The target is the antirestriction protein ArdA from Xanthomonadaceae.

Target sequence: MCGPSFVWRFPMTRILLSVRAAGAEDSRHDQKWVEVADADVIRRTIAQSLGGSHQEGAQDWCVLAYEGLPDFGPHPDLDELLAWLDAVDEYGPAFEALWATGAFGRVLQAAEAFADSYQGTYADAASWASHTLALLGHRIDAQTDLDAYARASVAKGRVRLMPAVDGGIHVFWND

Starting minibinder sequence: MKISSKSARKHFLHLIRDFKEEFEEGKIPDPNYEEVLKAITNMMDYLGFTEEEIDELLFEAENDPEFSILFERAKR

Predicted complex (target, then binder):
Amino acid sequence: MCGPSFVWRFPMTRILLSVRAAGAEDSRHDQKWVEVADADVIRRTIAQSLGGSHQEGAQDWCVLAYEGLPDFGPHPDLDELLAWLDAVDEYGPAFEALWATGAFGRVLQAAEAFADSYQGTYADAASWASHTLALLGHRIDAQTDLDAYARASVAKGRVRLMPAVDGGIHVFWND
Amino acid sequence: MKISSKSARKHFLHLIRDFKEEFEEGKIPDPNYEEVLKAITNMMDYLGFTEEEIDELLFEAENDPEFSILFERAKR
């Protein structure tokens, strides 16, 4: 039995572009929502609004709003937006959680850290501890205090546990 | 979980560090060589290493002073 398909994928991933009107000499800008699917399409859209294929400057366009992805500021590297979406598509919500810590300035840096340190997503700390103890060759019985093991692992700095949206936890090794 | 070979090696090093700490803290009661080898092999199998990769990594690990202590203590 599969659950309902993911027919309802909301919100759409899009940005609100503000681009200087063609031939504009003042502060008049056109604003439109643009789907984040192809960085070159976005670049061409900007160039066409500016009246040709000239190089765009920072004051010629900006992003006013983000939907379906994090705020990358008013002048994002458009390739980073696509890289972020690709990383979330590959790694899922745990990558979003890692990115949201603010520890990384580049998507590639975050993706490499994710791949090197992400253990998995567990229903709770005891589930993680049970899996980990078994993996390390420990025998688990009714006397095993799984929550104490998880607390000790966090206290020692071996791992960090981050809340998952669905009520579970994402688990990462610390360096 | 399926990950790149490079990342799988880092996962293995993390697991070995965790195992070594528990071994040194006395939390693994009196393990013998067979139990140490089983635990290490279980970690490698979990990470998806092939039997050939496991053999090579074990050979390299036995020559690493930090890692080889697990086998020396277990043999004694």

All structures and outcomes here are computed predictions, and none has been measured experimentally.

## Mutant 1

Problem: With the starting design as the reference, what does L15E+D18A+E21Q do in the binder's first helix?

Solution: The modelled interface deteriorates sharply, leaving no reliable binding geometry. In the reference, L15 rests against target L135 and W173, while D18 and E21 form salt bridges with target R158. Burying a charge and removing ion pairs could both be costly.

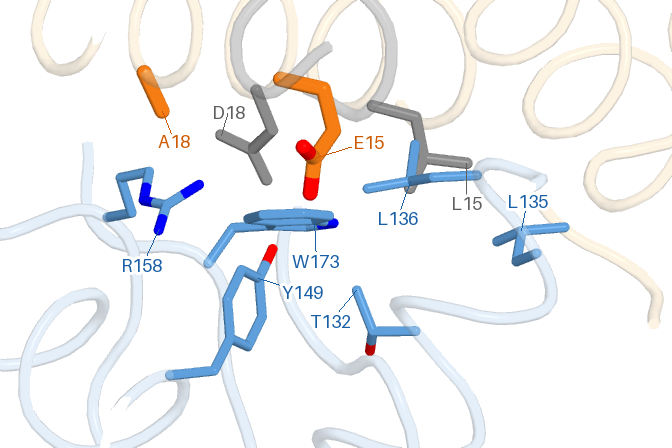
L15E+D18A near target L135, R158 and W173, with old side chains gray, new ones orange and target residues blue. Dashes in these pictures mark polar contacts in a single prediction; the text follows the consensus of the predictions, so the two can differ.

## Mutant 2

Problem: How does I28T+N42M+Y46T fare, spanning a loop and the second helix?

Solution: It is computed to be strongly unfavorable, and its placement is uncertain. Binder N42 originally hydrogen-bonds to the backbone of target L135, and Y46 engages target H131 and L135. Methionine and threonine may be poor substitutes, though I28T could also contribute.

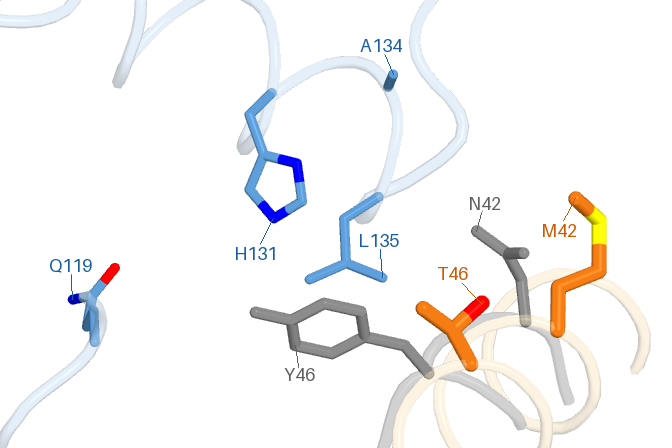
N42M+Y46T laid onto the reference pose, near target H131, A134 and L135.

## Mutant 3

Problem: What follows from three shorter side chains, E22D+Y46A+E72S?

Solution: The computed outcome is essentially neutral, so the reference stays. In the first helix, D22 retains the polar bonds to target H138, Y149 and R158. A46 loses tyrosine's contacts, and loop position 72 has no lasting partner either way. Y46 appears dispensable in this combination.

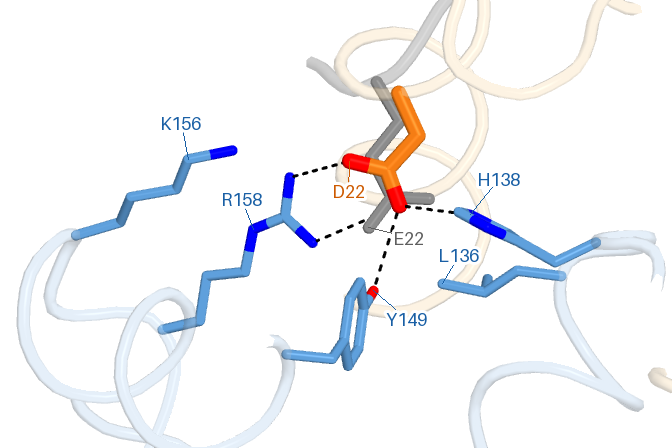
E22D beside target H138, Y149 and R158.

## Mutant 4

Problem: H11Y exchanges one ring for another in the first helix. What happens?

Solution: The modelled interface deteriorates severely. Binder H11 hydrogen-bonds to the backbone of target A115 and D116 and lies against target W173. The mutant cannot be placed reliably, but the longer tyrosine probably cannot reproduce histidine's bonding geometry.

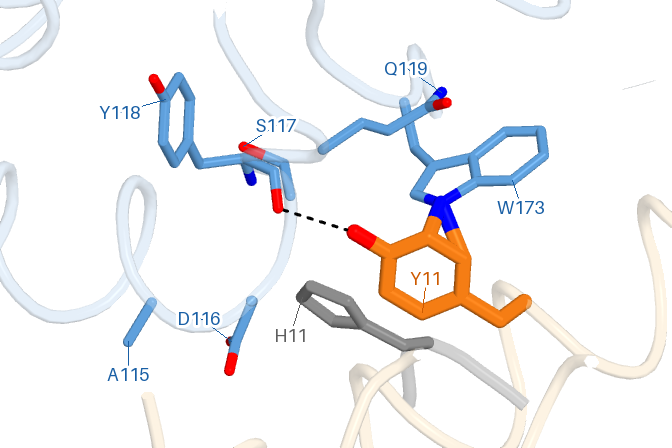
H11Y near target A115, D116 and W173.

## Mutant 5

Problem: What should we expect from H14Q+R17K+E25P along the same helix?

Solution: This set is computed to be highly unfavorable, with no dependable pose. In the reference, H14 touches target W173, R17 hydrogen-bonds to the backbone of target N174, and E25 pairs with target K156. Each interaction is at risk, and proline may also distort the helix end.

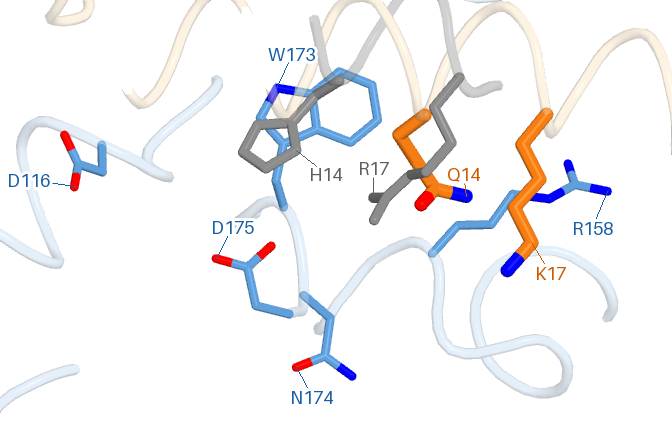
H14Q+R17K near target W173, N174 and D175.

## Mutant 6

Problem: And what about R17D alone?

Solution: The modelled interface deteriorates greatly, and the binder's position becomes uncertain. Aspartate's side chain cannot donate arginine's hydrogen bond to the backbone of target N174. It may also be repelled by target D175.

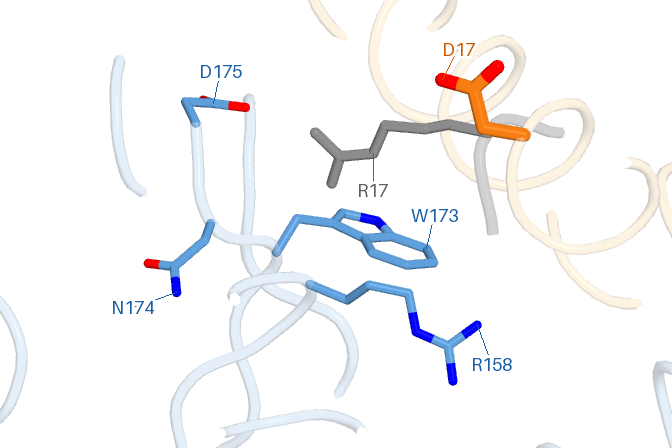
R17D beside target N174 and D175.

## Mutant 7

Problem: Where does L15Y+D18A+R76N lead?

Solution: The modelled interface improves, and this mutant becomes the reference. Y15 keeps leucine's contacts with target L135 and W173 and adds L136, while binder H11 gains target Y118. A18 still touches target R158, despite losing that salt bridge and a hydrogen bond to target W173. Terminal position 76 remains unengaged. Broader hydrophobic coverage may explain the gain, but no mutation is isolated.

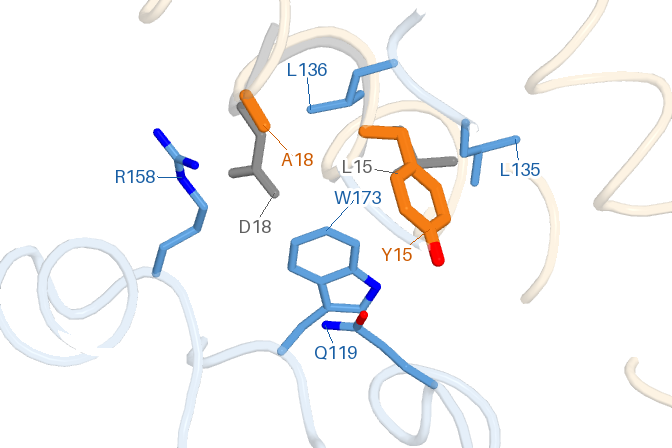
L15Y+D18A among target L135, L136, R158 and W173.

## Mutant 8

Problem: How does the new reference respond to M1F+Y15R+A18G?

Solution: The change is computed to be very unfavorable. Terminal F1 adds target Y118, but R15 and binder M43 lose target L136, and G18 only grazes target R158. Arginine brings charge to a hydrophobic patch, and glycine tends to loosen helices, so either could be responsible.

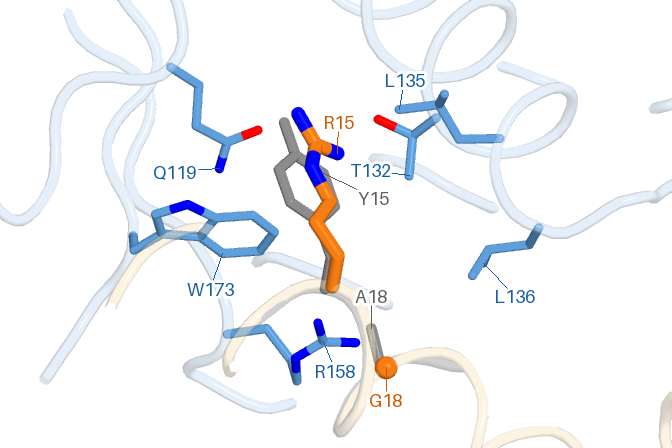
Y15R+A18G near target L135, L136, R158 and W173.

## Mutant 9

Problem: Does moving a side-chain branch with I28L matter?

Solution: It is computed to be unfavorable. Both isomers lean on target H138 from the binder's loop, so the contacts leave this result unexplained.

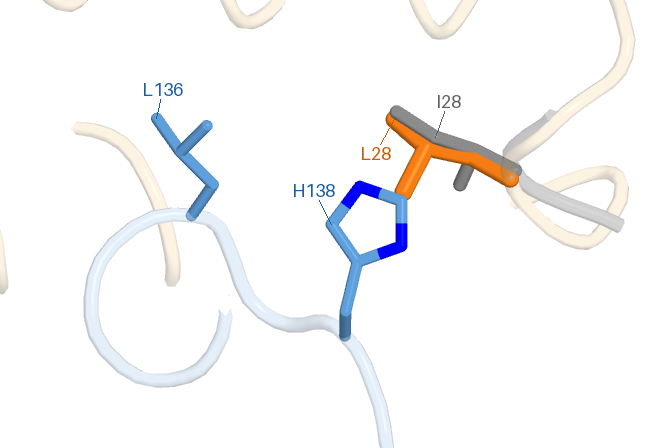
I28L beside target L136 and H138.

## Mutant 10

Problem: What is the effect of E22V+E25K+I28L?

Solution: The modelled interface deteriorates. V22 forfeits hydrogen bonds to target H138 and Y149 and a salt bridge to target R158, while K25 loses the pairing with target K156. This basic patch plausibly prefers acids, although I28L carries its own penalty.

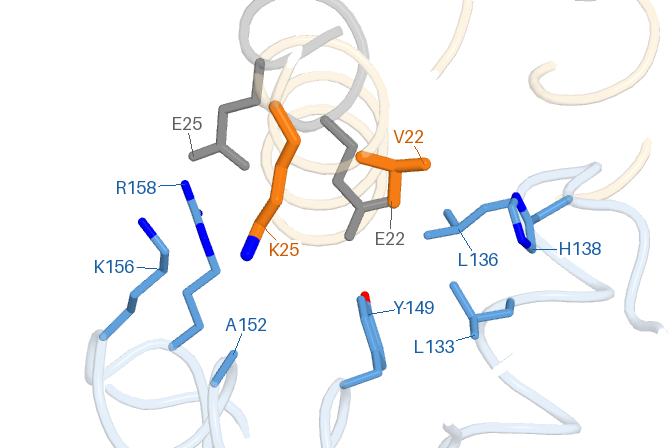
E22V+E25K near target H138, Y149, K156 and R158.

## Mutant 11

Problem: How does E21D+I28V+A39K compare with the reference?

Solution: Together, the mutations are computed to be unfavorable. D21 keeps the salt bridge to target R158 but loses target K156, and V28 scarcely reaches target H138. In the second helix, K39 only skims the target, as alanine does. Reduced reach may outweigh a salt bridge gained between binder K6 and target D116.

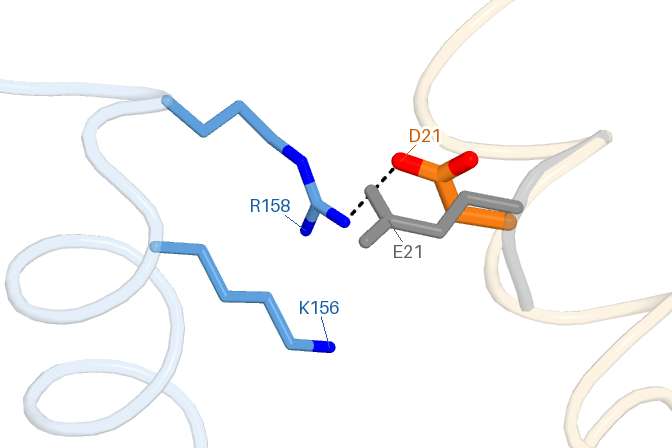
E21D beside target K156 and R158.

## Mutant 12

Problem: What comes of Y15V+E21Y+A39V?

Solution: A large deterioration of the modelled interface follows. V39 gains contact with target L136, but V15 and binder F19 lose it. Y21 lies against target K156 and R158 without glutamate's salt bridges. The added packing apparently cannot repay these losses.

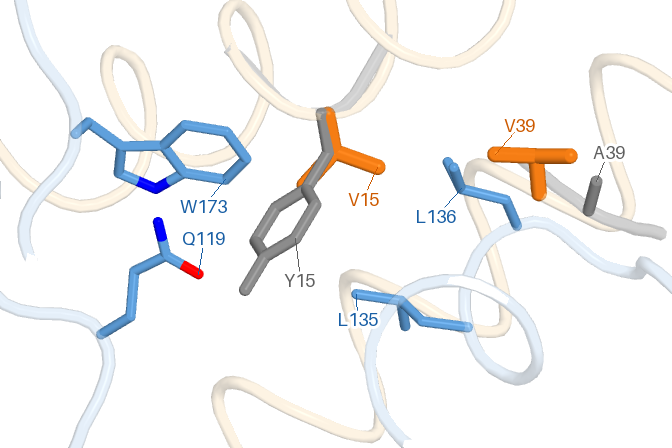
Y15V+A39V near target L135, L136 and W173.

## Mutant 13

Problem: What if the combination is Y15Q+F19V+A39V?

Solution: It is computed to be strongly unfavorable. Q15 retains target W173 but loses L135 and L136. In the first helix, V19 merely brushes target L136, where phenylalanine sits snugly. V39 again reaches that leucine, yet seems unable to replace two aromatic rings.

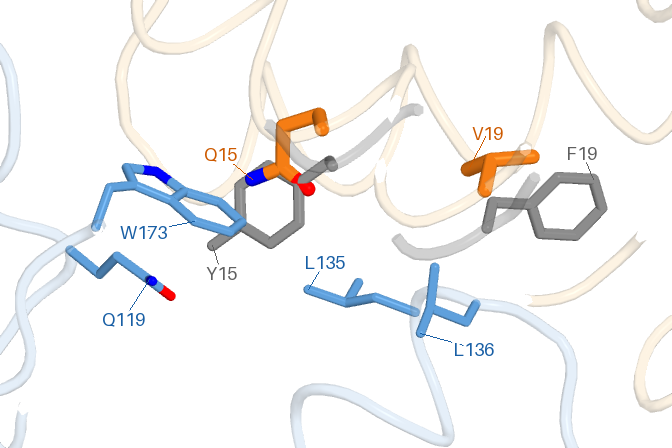
Y15Q+F19V near target L135, L136 and W173.

## Mutant 14

Problem: F19Y adds one hydroxyl group. What does that do?

Solution: The mutation is computed to be favorable and joins the reference. Both rings contact target L136, and no new hydrogen bond to the target appears. The gain belongs to F19Y, although the contacts do not reveal why.

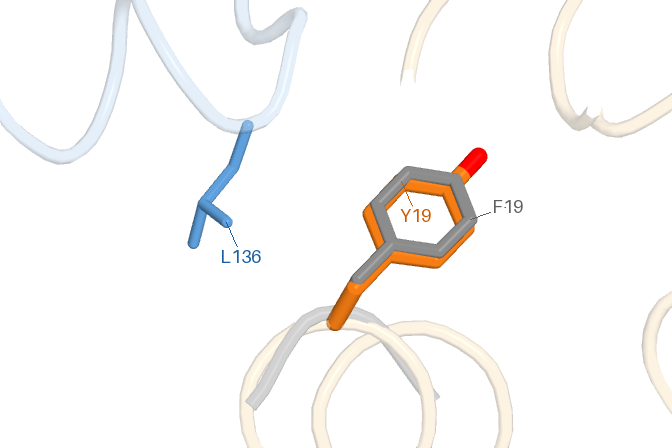
F19Y beside target L136.

## Mutant 15

Problem: How does the balance shift with H14S+E21S+I28L?

Solution: Overall, the modelled interface deteriorates. S14 keeps target W173, and both it and binder R17 gain polar interactions with target D175. However, S21 trades salt bridges with target K156 and R158 for a hydrogen bond to the latter, and binder E22 loses its polar bonds. That disrupted network, I28L, or both may account for the cost.

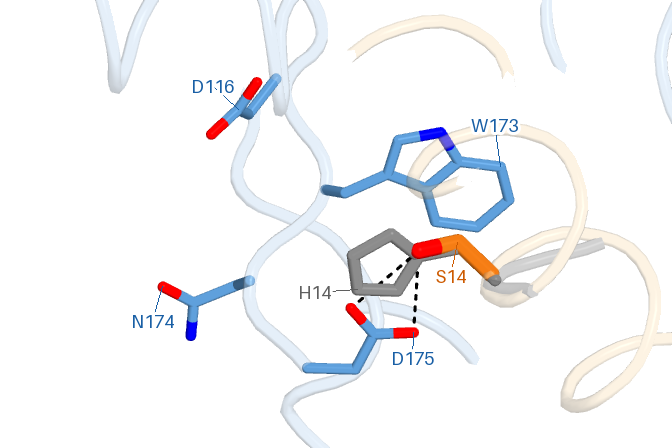
H14S near target W173 and D175.

## Mutant 16

Problem: What results from Y15F+Y19L+E22R?

Solution: This mutant is computed to be unfavorable. F15 preserves contact with target L135 and W173, but L19 hardly meets target L136. R22 still hydrogen-bonds to target H138, while losing the bonds to target Y149 and R158. Thinner packing and a positive charge near that arginine are plausible causes.

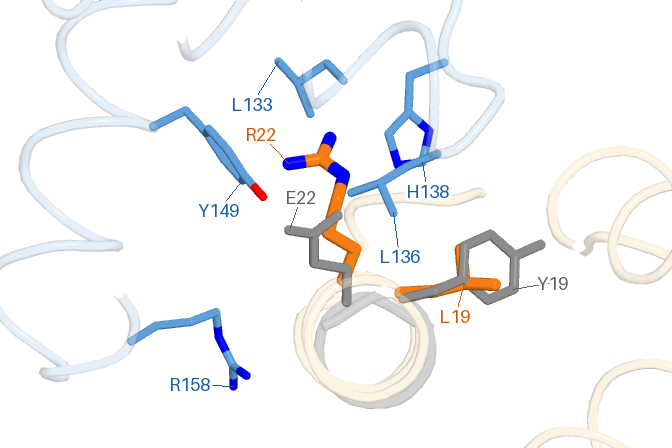
Y19L+E22R near target L136, H138, Y149 and R158.

## What this target wants

The best design is mutant 14, which carries L15Y+D18A+F19Y+R76N. Its modelled interface improves greatly over the start and is predicted with confidence.

Final sequence: MKISSKSARKHFLHYIRAYKEEFEEGKIPDPNYEEVLKAITNMMDYLGFTEEEIDELLFEAENDPEFSILFERAKN

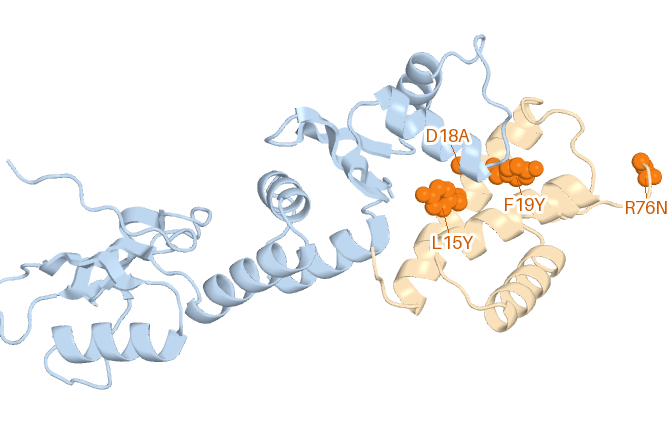
The final complex, with the target pale blue, the binder pale orange and the side chains of L15Y+D18A+F19Y+R76N as orange spheres.

The predictions favor a first helix that presents aromatic side chains, here Y15 and Y19, to target L135, L136 and W173. They favor histidine at binder position 11, bonding to the target backbone, and acids facing target K156 and R158: glutamate at 21 and 25, and glutamate or possibly aspartate at 22. Alanine is accommodated at 18, and isoleucine is preferred to leucine at 28. Binder S7 and K10 also engage target D116, though neither is varied.

The predictions argue directly against H11Y, R17D and I28L. With less certainty, because the mutations come in groups, they discourage small or nonaromatic polar residues at 15, smaller aliphatic residues at 19, and removing the acids at 21, 22 and 25.